Q: What is the target, and where does the binder sit?

A: It is a DUF4248 domain-containing protein from Porphyromonadaceae. The binder, a nanobody, sits on a largely helical surface that mixes nonpolar and charged side chains. Every structure and effect described here is a prediction, with no binding measurements behind it.

Q: I have both sequences, each numbered sequentially rather than by an antibody scheme.

Target: MRTMKTPTQASCEVPPLEFRAYAVKELATLYFPHCEPGYAGRCLRRLIRRDPELLRQLQERGYRTRAHYLPPVAVQVLLEHLGTPQDFYEILRKS

Starting binder: EVQLQASGGGLVQAGGSLRLSCAASRSSSTILAWGWYRQAPGKQRELVASIFIIEGANYPDSVKGRFAISRDNAENTVYLQMNSLKPEDTAVYYCNTRAGKNREFWGQGTQVTVSS

Predicted structure:
Amino acid sequence: MRTMKTPTQASCEVPPLEFRAYAVKELATLYFPHCEPGYAGRCLRRLIRRDPELLRQLQERGYRTRAHYLPPVAVQVLLEHLGTPQDFYEILRKS
Amino acid sequence: EVQLQASGGGLVQAGGSLRLSCAASRSSSTILAWGWYRQAPGKQRELVASIFIIEGANYPDSVKGRFAISRDNAENTVYLQMNSLKPEDTAVYYCNTRAGKNREFWGQGTQVTVSS
Repeated sequence: MRTMKTPTQASCEVPPLEFRAYAVKELATLYFPHCEPGYAGRCLRRLIRRDPELLRQLQERGYRTRAHYLPPVAVQVLLEHLGTPQDFYEILRKS
Repeated sequence: EVQLQASGGGLVQAGGSLRLSCAASRSSSTILAWGWYRQAPGKQRELVASIFIIEGANYPDSVKGRFAISRDNAENTVYLQMNSLKPEDTAVYYCNTRAGKNREFWGQGTQVTVSS
């Protein structure tokens, strides 16, 4: 009798963000999943403002402070600085 | 890699104050959370203050109202203001960060001794 093993949660459970533009609110709800989207968007923008190096790198890739969307290359910068939404969420929970 | 340098400990009389500092080296990851922990001889390490990059501070009841964590983003430094110190606050105090990609870093401790 063959038994299929379920993949472990840590090894395969979270796919990477897609290489595409995201609405700021859309991306923010992934990082702040328990917040309503408007508040999540404000939290993400505040986070970006509080890290000057992150802000500078995002601006170099087409982010503008009041933009509604992040271009694909800016999403990759955010991923590099914050990690995946799952990694980030674990830090937020523990704080 | 984030390197943390804590300072500001010392000997103080009960009722007095101290301010601890913890400076972080630059990193390609965003520092998302700062924490201060303490450990007295024979006891487990305990959190005494934490702050998330976009949220307020958190404290256990044992220090609430007496300790205050604050952050200087331009200097990449976190502080712990400790007021109304008691002999039971005597411990080695450690700063800690959590950065993007769920990486955790610890500073070396600084001794705080509160005499009666």

Each step alters the baseline, the best design so far. The binder's Glu55, in CDR2, has no steady target contact. Is the predicted effect of Glu55→Val on affinity positive, negative, or null?

A: Negative. Valine only grazes target Leu92, and although binder Phe52 gains target Ile91, binder Lys101 loses a backbone hydrogen bond to target Leu82. A branched, nonpolar residue may suit this loop position poorly.

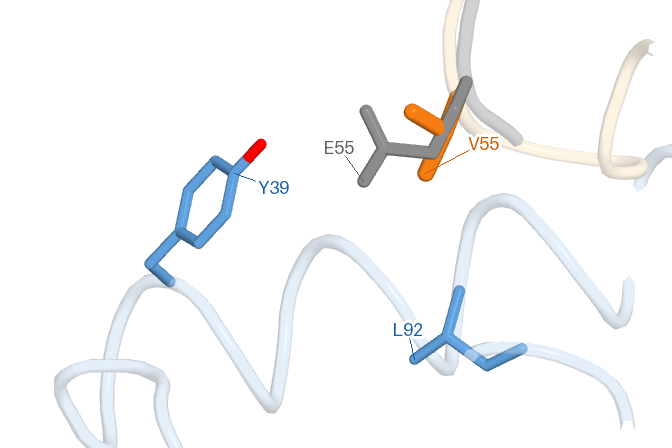
Glu55→Val near target Tyr39 and Leu92, with the old side chain gray, the new one orange and target residues blue. Here and below, any dashes link polar atoms that lie close in one sampled model; only those that persist from model to model count as bonds in the text.

Q: Gly100, in the binder's CDR3, brushes target His81, Leu82 and Gly83. Does Gly100→Phe represent a predicted improvement in binding?

A: No, a large regression. No reliable bound structure emerges, so the cause is uncertain; this version of the loop may struggle to accommodate the ring.

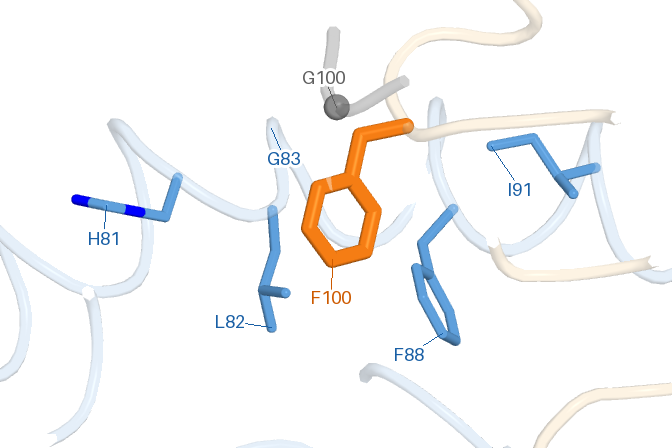
Gly100→Phe with target His81, Leu82 and Gly83.

Q: The binder's Phe52, in CDR2, rests against target Phe88, Leu92 and Ser95. Say we engineer in Phe52→Ile. Gain, loss, or no real change?

A: A large predicted loss. Isoleucine keeps only target Ser95, and binder Ile54 loses target Cys43 and Arg46. The shorter side chain probably cannot cover the nonpolar patch that the ring reaches.

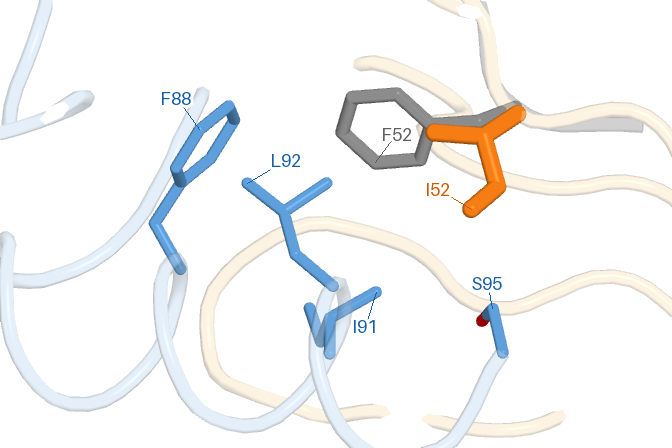
Phe52→Ile with target Phe88, Leu92 and Ser95.

Q: The backbone of binder Ser28, in CDR1, hydrogen-bonds to target His81. Would Ser28→Gly make the binder better?

A: Probably, yes; it is predicted to bind better and joins the baseline. The hydrogen bond survives, since it needs no side chain. The contacts do not explain the gain.

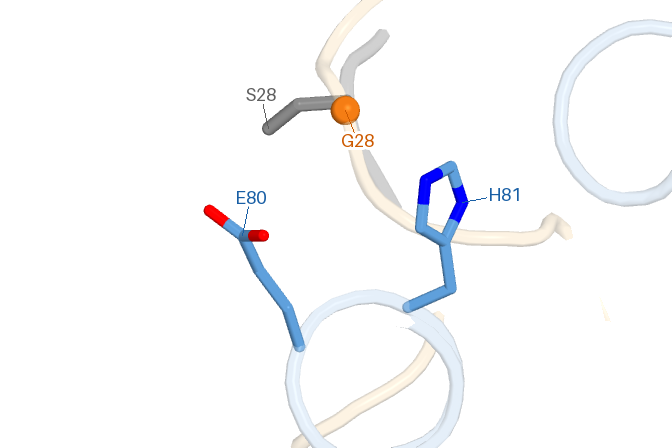
Ser28→Gly with target Glu80 and His81.

Q: Binder Lys101, in CDR3, lies against target Glu80 and shares a backbone hydrogen bond with target Leu82. With Lys101→Gly, would the complex be more or less stable?

A: More stable, by prediction, so the replacement is kept. Glycine lightly touches target Leu82, Gly83 and Asp87, while binder Asn102 now meets Asp87. A more flexible backbone may let the loop settle better.

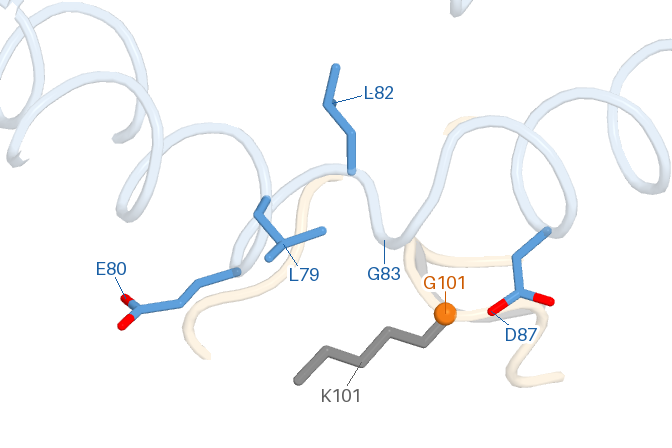
Lys101→Gly with target Glu80, Leu82, Gly83 and Asp87.

Q: Binder Thr30, in CDR1, hydrogen-bonds to target Asp51 and the His81 backbone, and packs against both and Leu82. Is the predicted effect of Thr30→Leu positive, negative, or null?

A: Strongly negative. Leucine keeps the backbone bond but loses the hydrogen bond to target Asp51 and the Leu82 contact. Binder Asn73 also leaves target Arg50, and new CDR2 contacts with target Met4 do not compensate. A small hydroxyl-bearing residue seems a better partner for the aspartate.

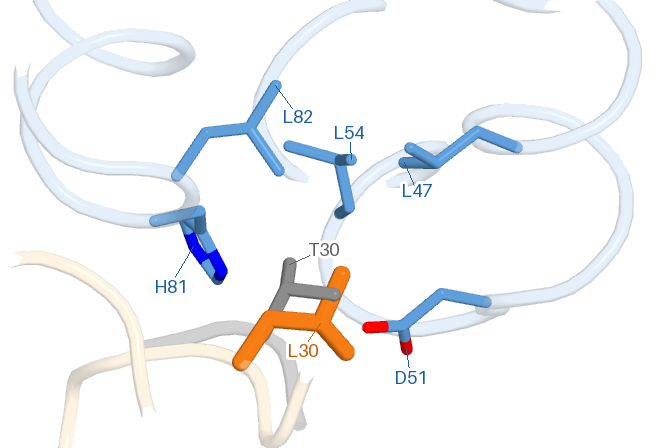
Thr30→Leu with target Asp51, His81 and Leu82.

Q: Binder Asn102, in CDR3, sits against target Asp87 and Ile91. Does Asn102→His represent a predicted improvement?

A: No, a large regression. Histidine hydrogen-bonds to target Asp87 and touches Glu90, but gives up Ile91, while binder Ile54 loses target Arg46. The bulkier ring may shift the binder enough to outweigh the new bond.

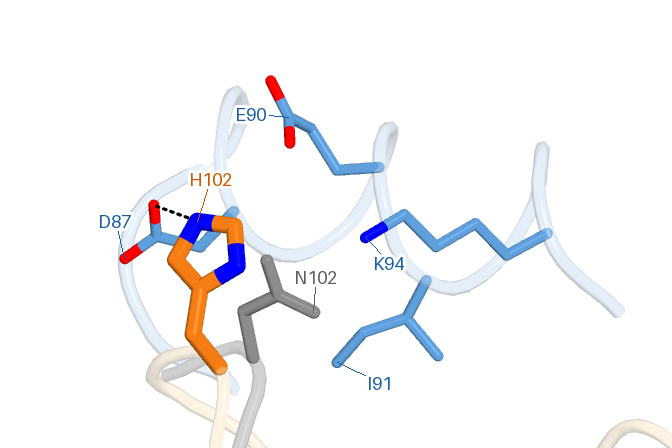
Asn102→His with target Asp87, Glu90 and Ile91.

Q: Binder Ala33, in CDR1, just reaches target Ile91 and Ser95. Say we introduce Ala33→Glu. Gain, loss, or no real change?

A: No real change is predicted, so alanine stays. Glutamate hydrogen-bonds to target Ser95, and binder Arg71 no longer sits near the like-charged target Arg50. The cost of partly burying a charge may cancel those benefits.

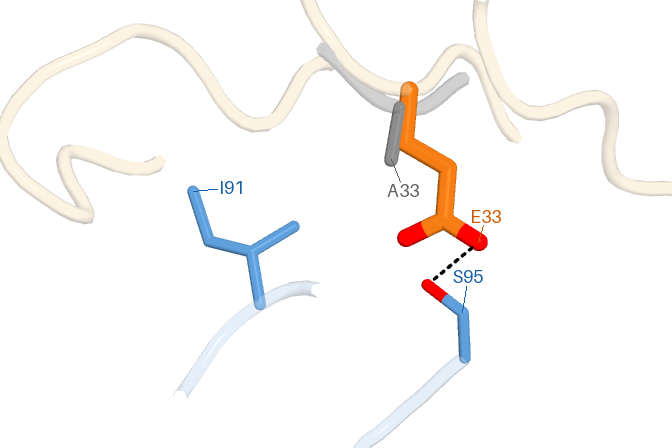
Ala33→Glu with target Ile91 and Ser95.

Q: Binder Leu32, also in CDR1, nestles against target Phe88 and Ile91. Would Leu32→Arg make the binder better?

A: Probably not; predicted binding is far worse, and no trustworthy arrangement of the complex appears. A charge forced against these nonpolar residues is the likely problem.

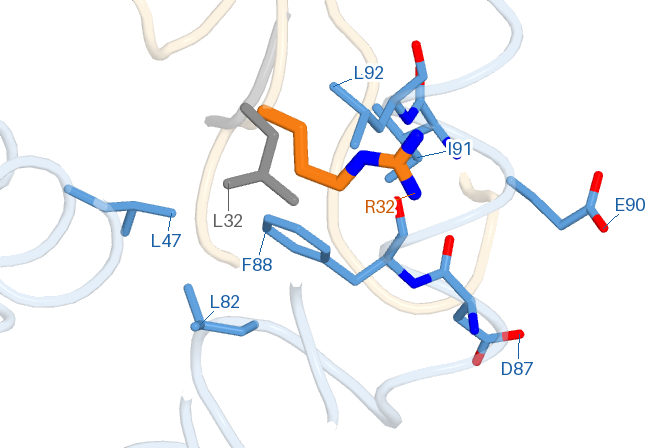
Leu32→Arg laid onto the earlier design's pose, with target Phe88 and Ile91.

Q: Binder Arg26, in CDR1, grazes target Glu53, and Arg98, in CDR3, contacts target Ile91. Binder Leu32 and Phe52 cover target Phe88 and Ile91, with Phe52 also reaching Leu92 and Ser95. With Arg26→Asn/Leu32→Met/Phe52→Trp/Arg98→Asn, would the complex be more or less stable?

A: Far less stable, as modelled. Methionine adds target Leu82, but tryptophan loses Phe88 and Ser95. Binder Asn26 has no steady partner, and Asn98 only skims target Ile91 and Lys94. Binder Asn102 gains a hydrogen bond to target Lys94, while binder Ile54 loses target Arg46. Poorer packing is plausible, but no single replacement can be blamed.

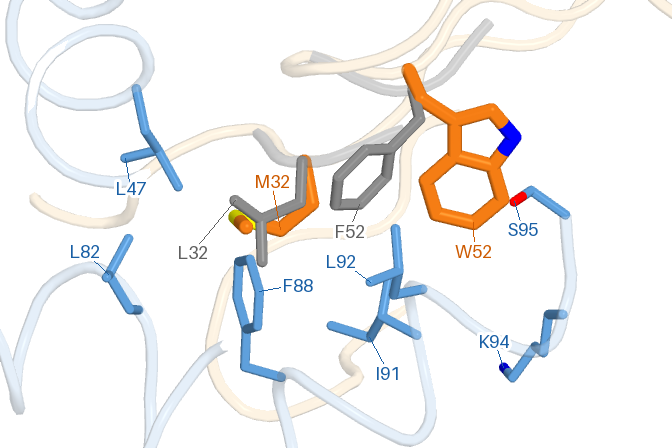
Phe52→Trp/Leu32→Met with target Leu82, Phe88, Ile91 and Leu92.

Q: Binder Trp34, in CDR1, makes no lasting target contact. Is the predicted effect of Trp34→Met positive, negative, or null?

A: Positive, and it enters the baseline. Methionine makes no steady contact either, but binder Arg26 now forms a salt bridge with target Asp51 and meets target Glu53. Binder Arg71 leaves target Arg50, and binder Thr30 loses its packing against target His81. The effect looks indirect, perhaps through repacking beneath CDR1.

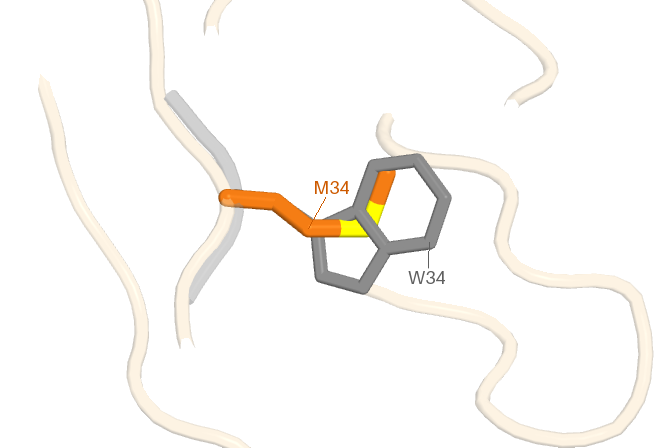
Trp34→Met, with no target residue close enough to be drawn.

Q: Besides those contacts with target Asp51 and Glu53, binder Arg26 hydrogen-bonds to target His81. Does Arg26→Asn alone represent a predicted improvement?

A: No, a regression. Asparagine holds none of these contacts, probably because it lacks both the reach and the positive charge to engage the acidic pair.

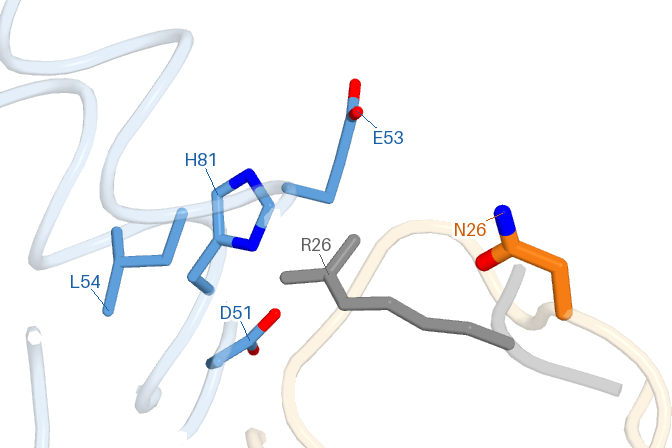
Arg26→Asn with target Asp51, Glu53 and His81.

Q: In the binder's CDR1, Ser29 contacts target His81 and Ala33 skims target Ile91 and Ser95. In CDR2, Gly56 has no steady partner, while Ile54 packs against target Phe32, Cys43, Arg46 and Leu47, its backbone hydrogen-bonding to Arg46. Say we make Ser29→Arg/Ala33→Leu/Ile54→Leu/Gly56→Asn. Gain, loss, or no real change?

A: A predicted gain, and all four carry forward. Binder Leu33 packs against target Ile91, Lys94 and Ser95; binder Leu54 keeps its predecessor's packing without the hydrogen bond. Binder Arg29 grazes target Glu80 and His81, and Asn56 grazes target Ser95.

Elsewhere, binder Glu55 forms a salt bridge with target Arg50, and binder Asn58 and Asn73 hydrogen-bond to the backbones of target Ser95 and Arg50, respectively. Binder Arg26 loses the acidic pair. Broader coverage may explain the gain, but the credit belongs to the group.

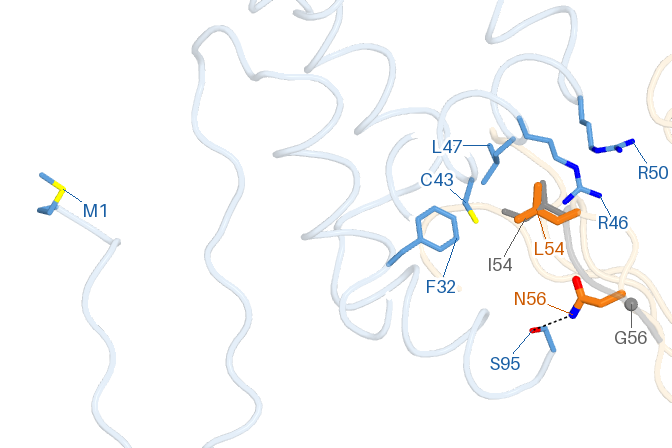
Ile54→Leu/Gly56→Asn with target Phe32, Cys43, Arg46, Leu47 and Ser95.

Q: Binder Glu55 now pairs with target Arg50. Would Glu55→Gly make the binder better?

A: Probably not; predicted binding looks unchanged, and glutamate stays. Glycine scarcely touches target Arg50, so the salt bridge seems worth little, perhaps because water competes for it. Valine's earlier penalty may therefore reflect its own shape more than the missing charge.

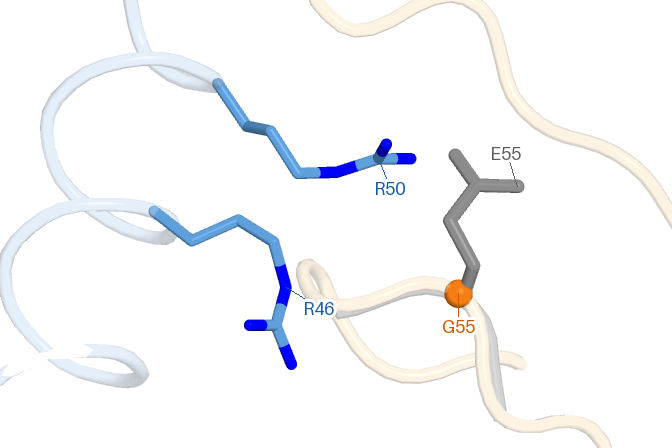
Glu55→Gly with target Arg46 and Arg50.

Q: Binder Gly28 holds its backbone hydrogen bond to target His81. With Gly28→Gln, would the complex be more or less stable?

A: About equally stable in the prediction, so glycine remains. The bond persists, though binder Asn58 loses its bond to target Ser95. Serine, glycine and glutamine all support the His81 contact, so the earlier gain need not depend on glycine's flexibility.

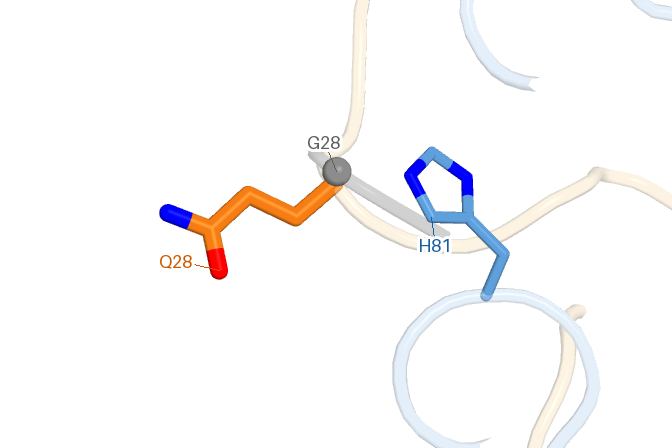
Gly28→Gln with target His81.

Q: Binder Gly100 still lightly touches target His81, Leu82 and Gly83. Is the predicted effect of Gly100→Tyr positive, negative, or null?

A: Null, and the baseline stands. Tyrosine packs against those three plus target Glu80 and Asp87, and hydrogen-bonds to the Glu80 backbone. However, binder Leu33 and Arg98 lose target Ile91, and Arg98 loses Lys94, suggesting an even trade. A ring evidently can fit; the contrast with phenylalanine could reflect the hydroxyl or the changed baseline, including neighboring Gly101.

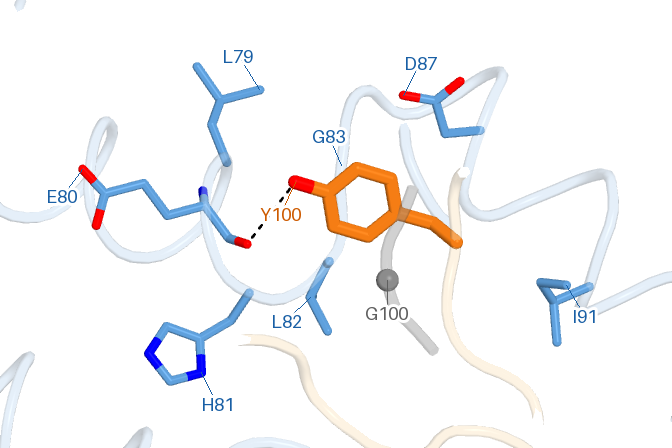
Gly100→Tyr with target Glu80, His81, Leu82, Gly83 and Asp87.

Q: Back to binder Glu55 and its salt bridge with target Arg50. Does Glu55→Asp represent a predicted improvement?

A: No; binding is expected to be neither better nor worse, so glutamate is retained. Aspartate keeps the bridge and packs against target Arg50, while binder Asn73 loses its bond to that residue's backbone. Either acid appears to serve.

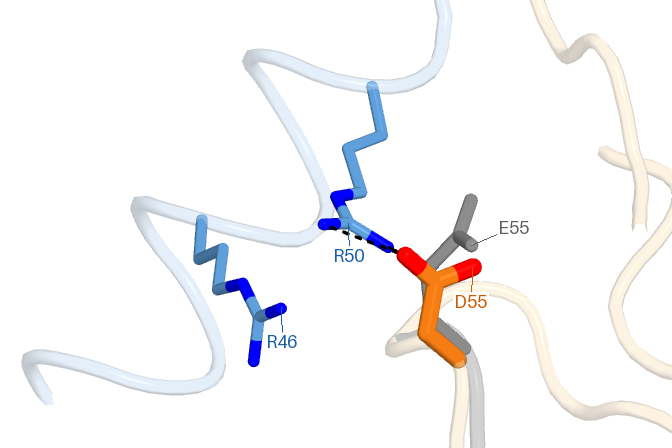
Glu55→Asp with target Arg46 and Arg50.

Q: Binder Leu33 lies against target Ile91, Lys94 and Ser95. Say we introduce Leu33→Gly. Gain, loss, or no real change?

A: A large predicted loss. Glycine makes no steady contact. Binder Phe52 picks up target Ile91, but binder Leu54 loses target Leu47 and the Glu55 salt bridge goes. Removing the side chain probably leaves a gap and loosens the backbone. Since glycine is smaller than the original alanine, this does not show how much leucine contributed to the earlier gain.

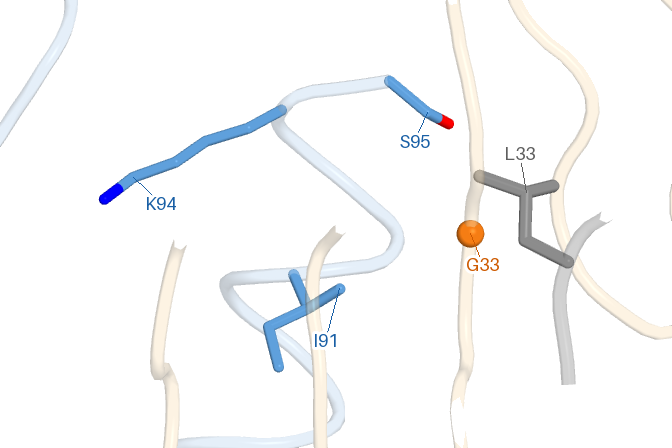
Leu33→Gly with target Ile91, Lys94 and Ser95.

Q: Which design comes out best?

A: The one carrying Ser28→Gly/Ser29→Arg/Ala33→Leu/Trp34→Met/Ile54→Leu/Gly56→Asn/Lys101→Gly. It is predicted to bind far better than the start, with a confidently modelled interface.

Final binder: EVQLQASGGGLVQAGGSLRLSCAASRSGRTILLMGWYRQAPGKQRELVASIFILENANYPDSVKGRFAISRDNAENTVYLQMNSLKPEDTAVYYCNTRAGGNREFWGQGTQVTVSS

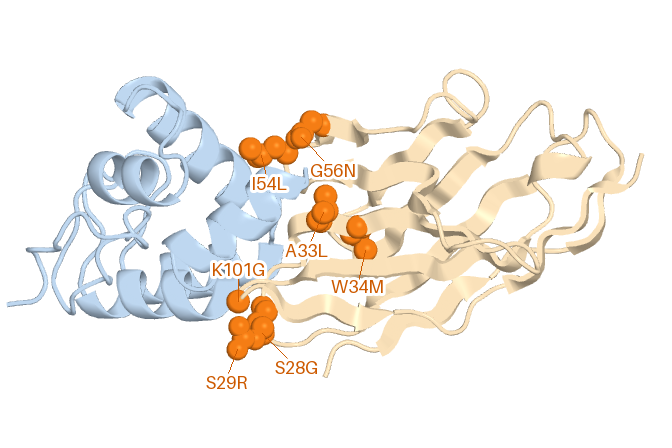
The whole final complex, with the target pale blue, the binder pale orange and side chains that differ from the start as orange spheres.

Q: What does this target want from a binder?

A: The predictions favor nonpolar cover over target Phe88, Ile91 and Leu92, supplied by binder Leu32, Leu33 and Phe52. Aliphatic residues at binder positions 53 and 54 cover the area around target Leu47. On the polar side, they favor binder Thr30 for its hydrogen bond to target Asp51, and compact Asn102 beside target Asp87 and Ile91. Binder positions 28 and 101 bond through their backbones to target His81 and Leu82, and glycine suits both. Methionine is preferred to tryptophan at binder position 34, apparently indirectly.

In the binder, the predictions disfavor arginine at 32, glycine at 33, isoleucine at 52, and the bulkier leucine at 30 or histidine at 102. Asparagine at 26, valine at 55 and phenylalanine at 100 also fare poorly in the baselines where they appear. An extra hydrogen bond or salt bridge does not reliably improve predicted binding, especially when it costs existing packing.